The target is a Trm112 family protein from a Nitrososphaeria archaeon.

Target sequence: MRYRLMDILLCPVCRNYPLELHVFEEHEAKPAEEPKETCEVYCSYKNIKPSDVERKSLLESCRSCLNVKIKWGMIVCRKCGRWFPISDEIPVMLPDELRKAKDDKDFLKMFEKKAPAEVVSGGKPTHL

Starting binder sequence: QKRLLVLLLLPRFRPSPDDPHFIALLELLDRFALTSKDREERREIWDEIEDLLLESRPPAPKEVDWESKNGSVYVRIAADDDGRVVVVVVIVV

The predicted pose of the binder on its target:
Amino acid sequence: MRYRLMDILLCPVCRNYPLELHVFEEHEAKPAEEPKETCEVYCSYKNIKPSDVERKSLLESCRSCLNVKIKWGMIVCRKCGRWFPISDEIPVMLPDELRKAKDDKDFLKMFEKKAPAEVVSGGKPTHL
Amino acid sequence: QKRLLVLLLLPRFRPSPDDPHFIALLELLDRFALTSKDREERREIWDEIEDLLLESRPPAPKEVDWESKNGSVYVRIAADDDGRVVVVVVIVV
């Protein structure tokens, strides 16, 4: 998963935007193209609003952003308290009725030391 | 068991049913849904989907509330309560 995908993802349950990103493991990846623009609302790579920095400076960091892909991580909605796994580079953003509690608990156990403690102990739909 | 991937996309990607980029996206999503348990193949198809989602900025469709189905893929463009255009992509596996 690219960091930039966060600029176009909403919570599938409450439609909150932007979502919060937590990266557990990333790897180097060649960019498809040179970055022509920054993220619109939130830069999840620098954890900054594009409006708070000079566009030219932020655009330089986008080159570094496009050299990595997220392999493992978590997407958190702070409006409803739901979390979604990034599993083997793929974000799995399912509504509650399609979540499997066993798989979710296994994911949380695997990343318990890296994931936000409040999500591990009290996140939705499943926590430890 | 069937797996559903639900992606909610903001206005930066606004597909049109006649747009070749949208047709290519539907074909990639259908391949992703039908891909075997080969993790490497699924990841490669996901990379193509992600690149297309981030590359393409097709014109916003004239109609907000429409839907399309192609194989195992369902796409809807709708407005939320705040008037934001939302793209819902559902893959039935």

All structures and binding effects described here are computed, and none has been measured.

## Trial 1: L53E+L54M

With L53E+L54M, the binder's predicted hold on the target loosens sharply. Both positions lie in the binder's second helix, where Leu53 grazes the target's Leu5 and Ile8, and Leu54 rests against its Arg2, Arg4 and Leu5. The variant cannot be placed reliably on the target. A charged glutamate beside those hydrophobic side chains is a plausible cause, but the methionine may also contribute. The starting binder remains the working design.

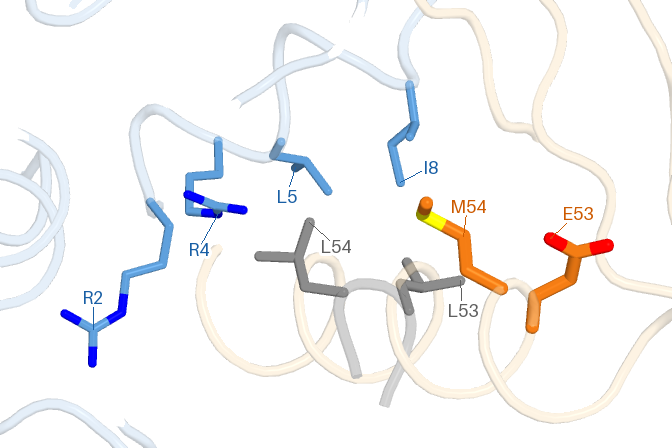
L53E+L54M is overlaid on the earlier pose near the target's Arg2, Arg4, Leu5 and Ile8, with old side chains in gray, new ones in orange and target residues in blue. In every panel, a dashed line is a polar contact in that particular model; the discussion ignores those that don't recur across predictions.

## Trial 2: R12Q+R39K

For the binder in complex with the target, R12Q+R39K is predicted to be affinity-neutral. The binder's loop residue Arg12 forms salt bridges with the target's Asp7 and Glu37 and touches Ile8, but also sits near the positive Arg4. Glutamine gives up attraction and repulsion alike, which may partly cancel, and only brushes the target's Glu40. At binder position 39, in the second helix, arginine and lysine both just reach the target's Asp88. Neither replacement is kept.

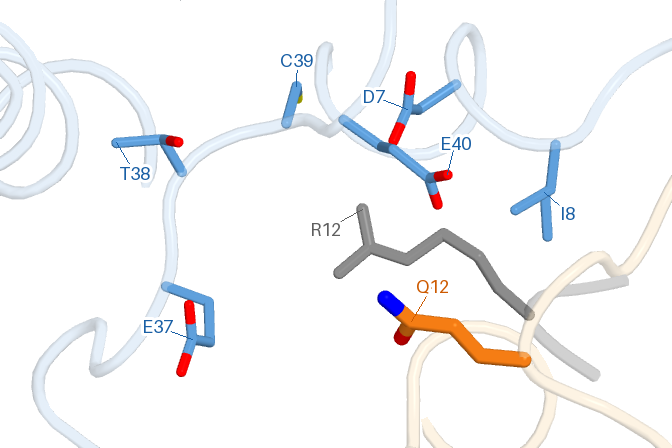
R12Q is shown with target residues including Asp7, Ile8, Glu37 and Glu40.

## Trial 3: E50V+L54P

Following E50V+L54P, modelled binding to the target is greatly reduced. In the binder's second helix, Glu50 lies against the target's Met1, Arg2 and Leu5 and hydrogen-bonds to the backbone of Arg2, while Leu54 covers an adjoining patch. No dependable arrangement of the complex emerges for the variant. Valine's side chain cannot hydrogen-bond, and proline tends to distort helices, so either could be responsible. The pair is discarded.

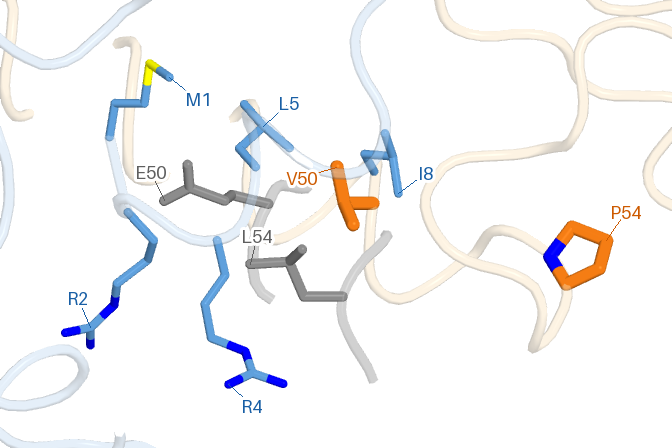
E50V+L54P is superimposed on the earlier pose beside the target's Met1, Arg2, Arg4, Leu5 and Ile8.

## Trial 4: L10F

Carrying L10F, the binder is expected to attach with about equal firmness. Position 10 sits in the loop after the binder's first strand, and both leucine and phenylalanine only skim the target's Ile8. The binder's neighboring Leu9 gains contact with the target's Leu10, but extra hydrophobic bulk at position 10 seems to find little to grip. The working design is unchanged.

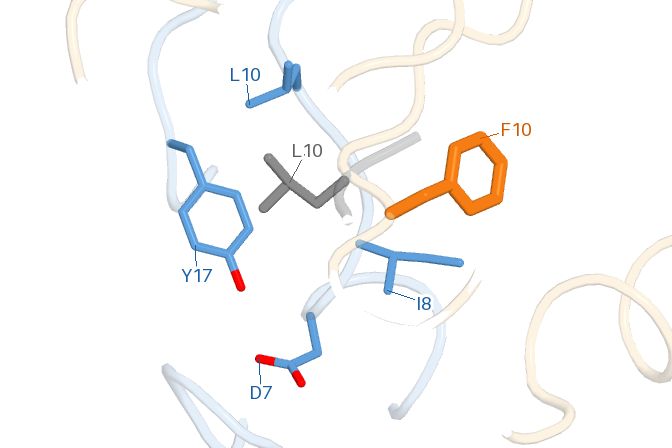
L10F appears alongside the target's Asp7, Ile8, Leu10 and Tyr17.

## Trial 5: V6Y+L10R

The binder receives V6Y+L10R, and the predicted outcome for binding is an improvement. In its first strand, Val6 has no lasting contact, whereas tyrosine reaches the target's Pro12 and Pro95, whose rings make good partners for an aromatic side chain.

The binder's Arg10 does much more than the leucine it replaces. It forms salt bridges with the target's Asp7 and Glu40, hydrogen-bonds to Tyr17 and the backbone of Asp7, and lies against Ile8, Leu10 and Val41. Its own backbone pairs with that of Ile8. Arginine's long stem and charged tip plausibly suit this partly oily, partly acidic site. The binder also shifts, bringing its Leu8 against the target's Arg15. Credit cannot be divided from this trial alone, and both replacements enter the working design.

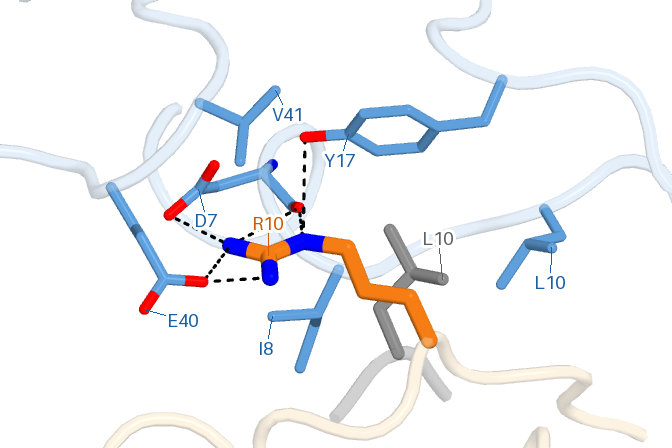
L10R is drawn with the target's Asp7, Ile8, Leu10, Tyr17, Glu40 and Val41.

## Trial 6: E50Q

The model estimates that E50Q leaves binding essentially unchanged. Glutamine in the binder's second helix keeps the hydrogen bond to the backbone of the target's Arg2 and still leans on that residue, though it loses Met1. Among other small adjustments, the binder's Asp47 gains a salt bridge with Arg2. A negative charge at position 50 therefore seems dispensable when the hydrogen bond survives. The working design retains Glu50.

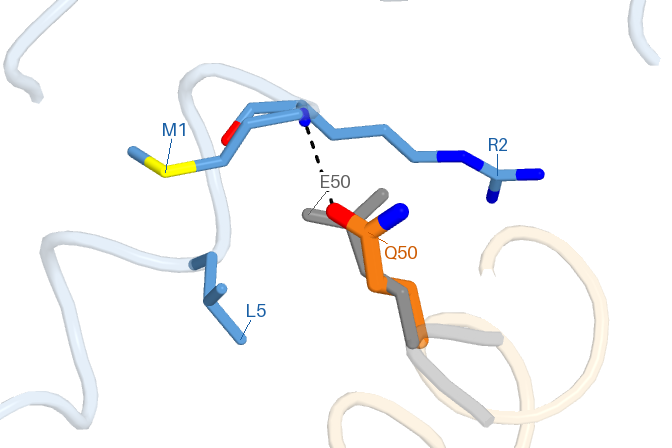
E50Q is shown beside the target's Met1, Arg2 and Leu5.

## Trial 7: R10F

With R10F, the binder's computed grip on the target loosens. Phenylalanine in this loop touches only the target's Ile8, forfeiting the salt bridges to Asp7 and Glu40 and the hydrogen bonds. The binder moves, its Leu8 leaves the target's Arg15, and its Arg12 and Leu54 lose Ile8. Because Tyr6 is still present, this comparison isolates the value of arginine over phenylalanine, and suggests that polar contacts here help seat the surrounding residues. Arg10 stays.

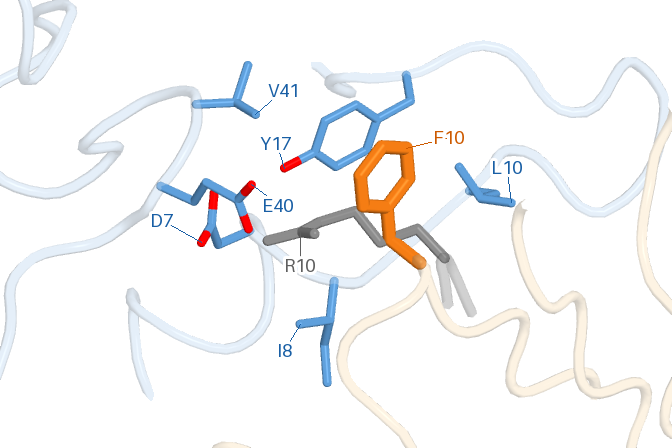
R10F is pictured among the target's Asp7, Ile8, Leu10, Tyr17, Glu40 and Val41.

## Trial 8: L8V

In the modelled complex, L8V is an affinity-enhancing change. Position 8 lies in the binder's first strand, and valine does just what leucine does, pairing backbone to backbone with the target's Leu10 and nestling against Leu10, Pro12 and Arg15. The only addition is next door, where the binder's Leu7 meets the target's Met93. The contacts explain little, but valine's branching close to the backbone favors strands and may steady this one. Val8 joins the working design.

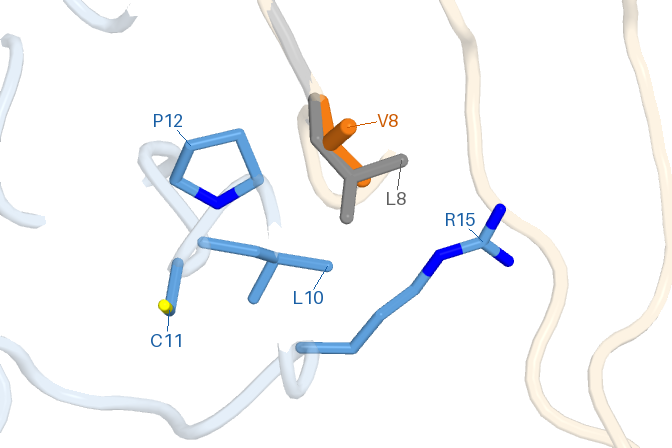
L8V is shown with the target's Leu10, Cys11, Pro12 and Arg15.

## Trial 9: R12P+W46F

Following R12P+W46F, predicted binding is about the same. In the binder's loop, Pro12 loses arginine's salt bridge to the target's Glu37 and scarcely reaches Ile8. In the second helix, Trp46 spans the target's Leu5, Ile90 and Pro91 and hydrogen-bonds to the backbone of Glu89; phenylalanine keeps only Ile90 and Pro91. Fresh contacts, from the binder's Leu4 to the target's Leu94 and from its Glu50 to the target's Leu5, may offset the losses. Neither replacement is carried forward.

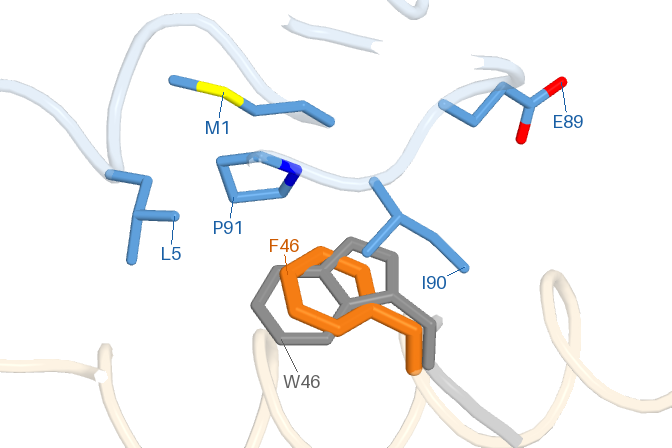
W46F is drawn beside the target's Met1, Leu5, Glu89, Ile90 and Pro91.

## Trial 10: K37S

Carrying K37S, the binder is predicted to attach about as firmly as before. Position 37 is in the loop between its helices, and neither lysine nor serine makes lasting contact with the target. Exchanging polar residues away from the interface presumably matters little, and the working design keeps Lys37.

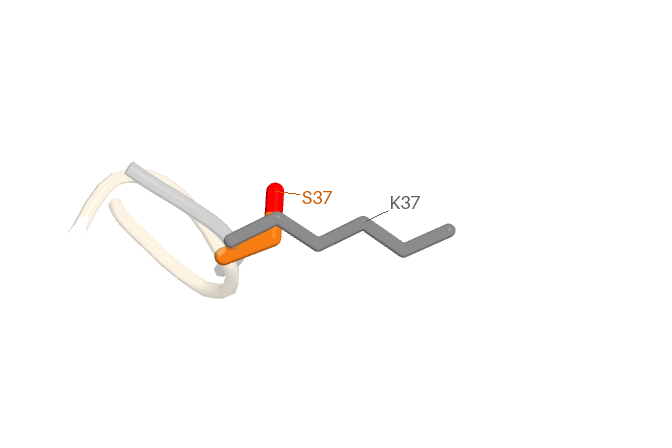
K37S is shown with no target residue near enough to draw.

## Trial 11: F13R

The binder receives F13R, and the computed result for binding is a decline. Neither side chain at this loop position touches the target consistently. Elsewhere, the binder's Leu7 loses the target's Met93 and its Asp47 nears the similarly charged Glu89, while its Leu4 and Tyr6 gain Leu94. These mixed changes give no clear explanation; phenylalanine may help shape the loop that carries Arg10. Phe13 is retained.

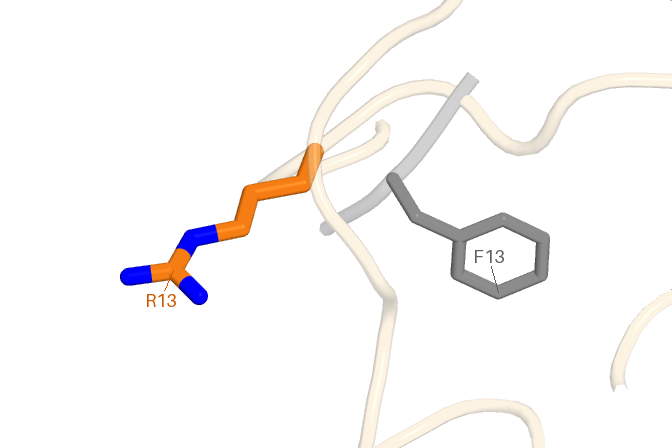
F13R is shown without target residues, since none lies close by.

## Trial 12: L7K+R43H

The model estimates that L7K+R43H greatly diminishes binding. In the binder's first strand, lysine abandons the hydrophobic contact that Leu7 makes with the target's Met93. In the second helix, histidine still touches the target's Glu89, but trades Arg43's salt bridge with Asp88 for a hydrogen bond to that residue's backbone. The binder shifts, and its Val8 and Leu9 lose contacts. A charge in the hydrophobic strand, the missing salt bridge or both could be to blame. Neither replacement is kept.

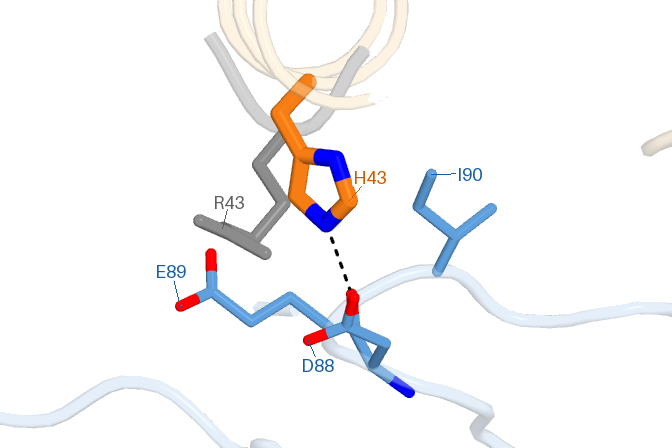
R43H appears next to the target's Asp88, Glu89 and Ile90.

## Trial 13: D80Q

With D80Q, the binder's predicted hold is much the same. Asp80, in its third strand, only grazes the target's Arg15, whereas glutamine hydrogen-bonds to it. The binder's Leu4 also gains the target's Leu94 while its Leu7 loses Met93. A peripheral hydrogen bond competes with water, which may be why it adds no evident benefit. The working design keeps Asp80.

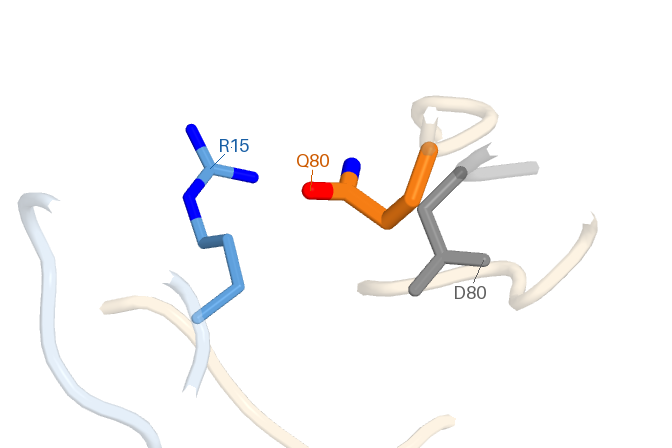
D80Q is shown with the target's Arg15.

## Trial 14: E50P+D51M

For the bound complex, E50P+D51M is predicted to be a strongly affinity-reducing change. The binder's Glu50 touches the target's Met1 and Arg2 and hydrogen-bonds to the Arg2 backbone, while its Asp51 has no regular partner. The variant finds no trustworthy position on the target. Proline is the likelier culprit, since it removes that bond and can kink the second helix, but its effect is not separated from methionine's. Both are dropped.

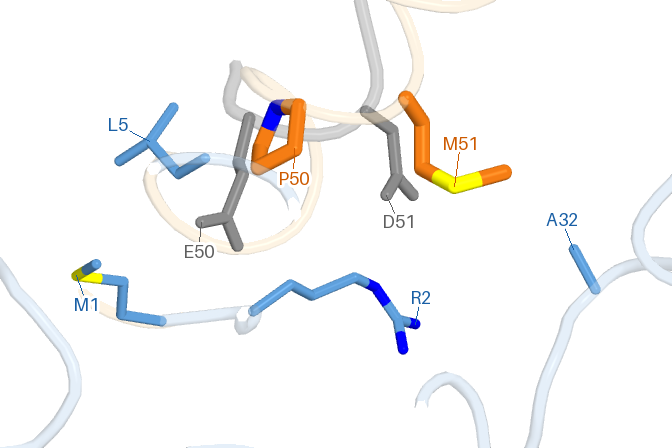
E50P+D51M is laid over the earlier pose near the target's Met1, Arg2, Leu5 and Ala32.

## Trial 15: V8L+R10W

Following V8L+R10W, computed binding is reduced. Leucine at binder position 8 now merely brushes the target's Leu9, without the backbone pairing to Leu10. Tryptophan at position 10 rests on the target's Ile8 but reproduces none of arginine's salt bridges or hydrogen bonds, and the binder's Arg84 loses its bond to the backbone of the target's Arg15. Leu8 pairs normally when Arg10 is present, which suggests that the strand depends on that anchor. Val8 and Arg10 remain.

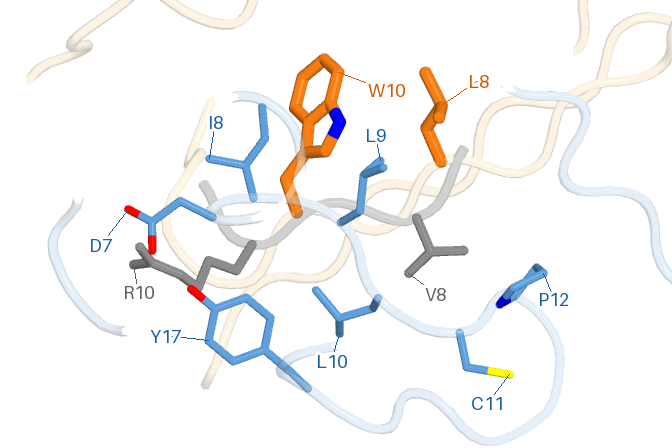
V8L+R10W is drawn with the target's Asp7 through Pro12 and Tyr17.

## Trial 16: L4P+L26V

Carrying L4P+L26V, the binder is expected to attach more firmly. Leu4, in the loop before its first strand, has no consistent contact in the working design, whereas proline settles against the target's Leu94. The binder's Tyr6 also reaches Leu94, and its Asp80 forms a salt bridge with the target's Arg15. Position 26, in the first helix, stays off the interface with either side chain. Proline's rigidity may help position the strand, but an indirect contribution from valine cannot be excluded. Both enter the working design.

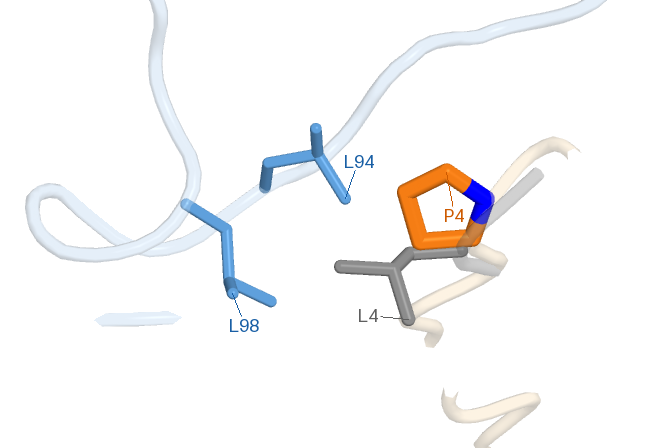
L4P is shown beside the target's Leu94 and Leu98.

## Trial 17: L9Y+D47E

The binder receives L9Y+D47E, and the predicted consequence for binding is a steep decline. In the first strand, tyrosine touches the target's Ile8 and Leu9 just as leucine does. In the second helix, glutamate keeps Asp47's salt bridge with the target's Lys69 and adds one with Arg2. However, the binder's Arg10 loses its salt bridge to the target's Asp7 and its contacts with Ile8 and Val41. The bulkier tyrosine may displace its neighbor, though neither replacement is tested alone. The pair is set aside.

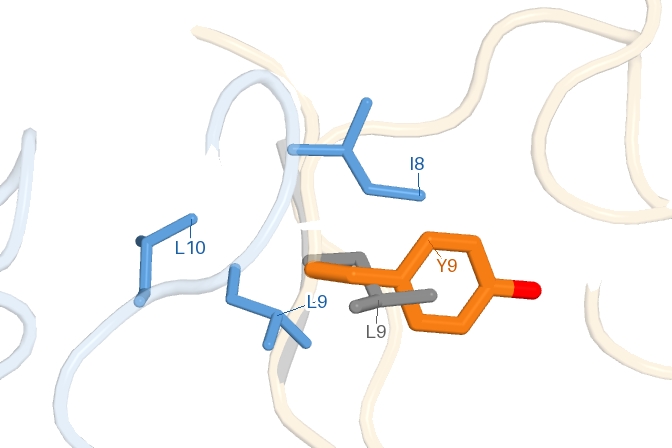
L9Y is pictured against the target's Ile8, Leu9 and Leu10.

## Trial 18: E67R

The model estimates that E67R makes no appreciable difference to binding. Position 67 lies in the binder's second strand and has no persistent target contact as glutamate or arginine. The charge reversal is probably too far from the interface to matter, and Glu67 stays.

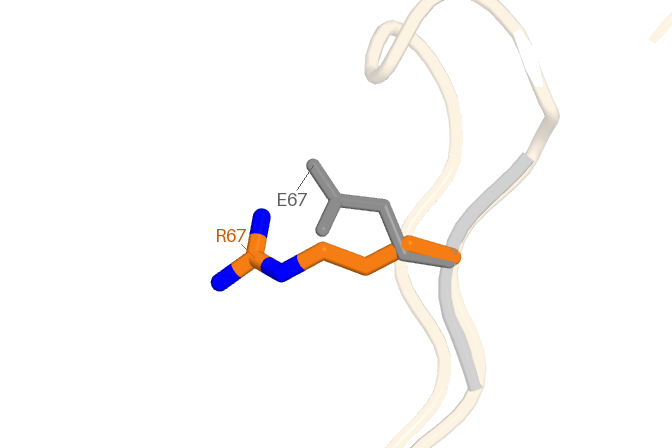
E67R is shown with no target residue in drawing range.

## Trial 19: W46F

With W46F, the binder's modelled hold on the target is roughly unchanged. Phenylalanine in the second helix still covers the target's Ile90 and Pro91, but loses Leu5 and the hydrogen bond to the Glu89 backbone. The binder's Glu50 takes up contact with Leu5 and its Asp47 bridges to the target's Arg2, while its Tyr6 loses Leu94. Tested alone, the smaller ring appears sufficient, perhaps because its neighbors compensate. The working design keeps Trp46.

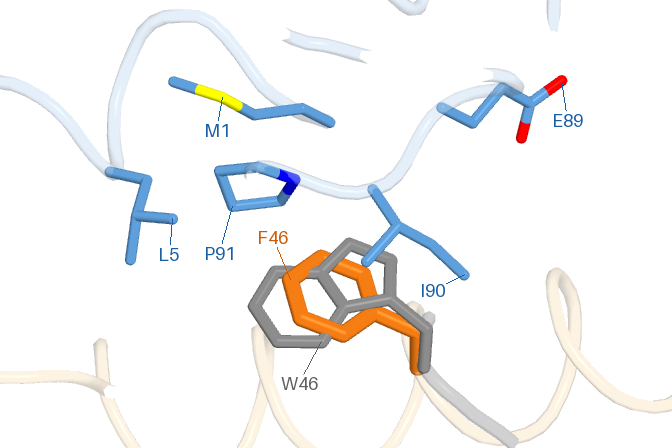
W46F appears with the target's Met1, Leu5, Glu89, Ile90 and Pro91.

## The final design and the target's preferences

The best design is the one from trial 16, carrying L4P+V6Y+L8V+L10R+L26V. It is predicted to bind far better than the starting binder, and its interface is modelled with confidence.

Final binder sequence: QKRPLYLVLRPRFRPSPDDPHFIALVELLDRFALTSKDREERREIWDEIEDLLLESRPPAPKEVDWESKNGSVYVRIAADDDGRVVVVVVIVV

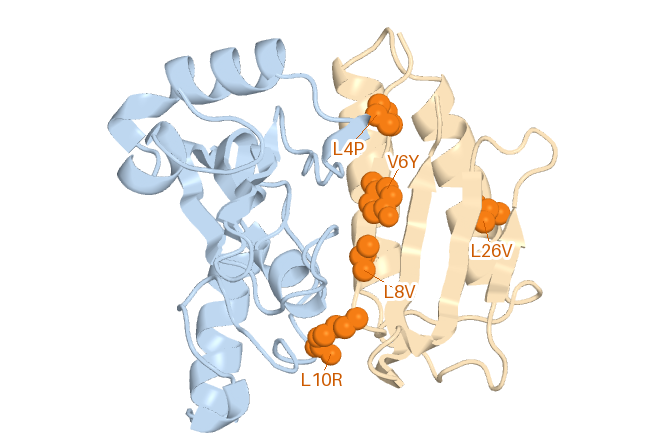
The whole final complex is shown with the target in pale blue, the binder in pale orange and the side chains that differ from the start as orange spheres.

The predictions favor a largely hydrophobic first strand that pairs with the target's backbone at Leu10. Valine is preferred to leucine at binder position 8, with leucines at 7 and 9 meeting the target's Met93, Ile8 and Leu9. Binder Pro4 and Tyr6 cover the patch formed by the target's Pro12, Leu94 and Pro95, although each arrives with another replacement. The clearest preference is for arginine at binder position 10, reaching the target's Asp7, Glu40 and Tyr17, which aromatic side chains fail to match.

Along the binder's second helix, the predictions favor an aromatic residue at 46 over the target's Ile90 and Pro91, and glutamate or glutamine at 50 to bond with the backbone of the target's Arg2. They also support retaining binder Leu54 near the target's Leu5, and Arg43 and Asp47 opposite the target's Asp88 and Lys69. Binder positions 12, 37, 39, 67 and 80 tolerate the replacements tried.

The changes to avoid, on evidence from paired replacements, are proline in the second helix, charges at binder positions 7 and 53, and a bulkier residue at 9 that may unseat Arg10. The predictions also favor leaving the binder's Phe13 in place, even though it makes no lasting contact with the target.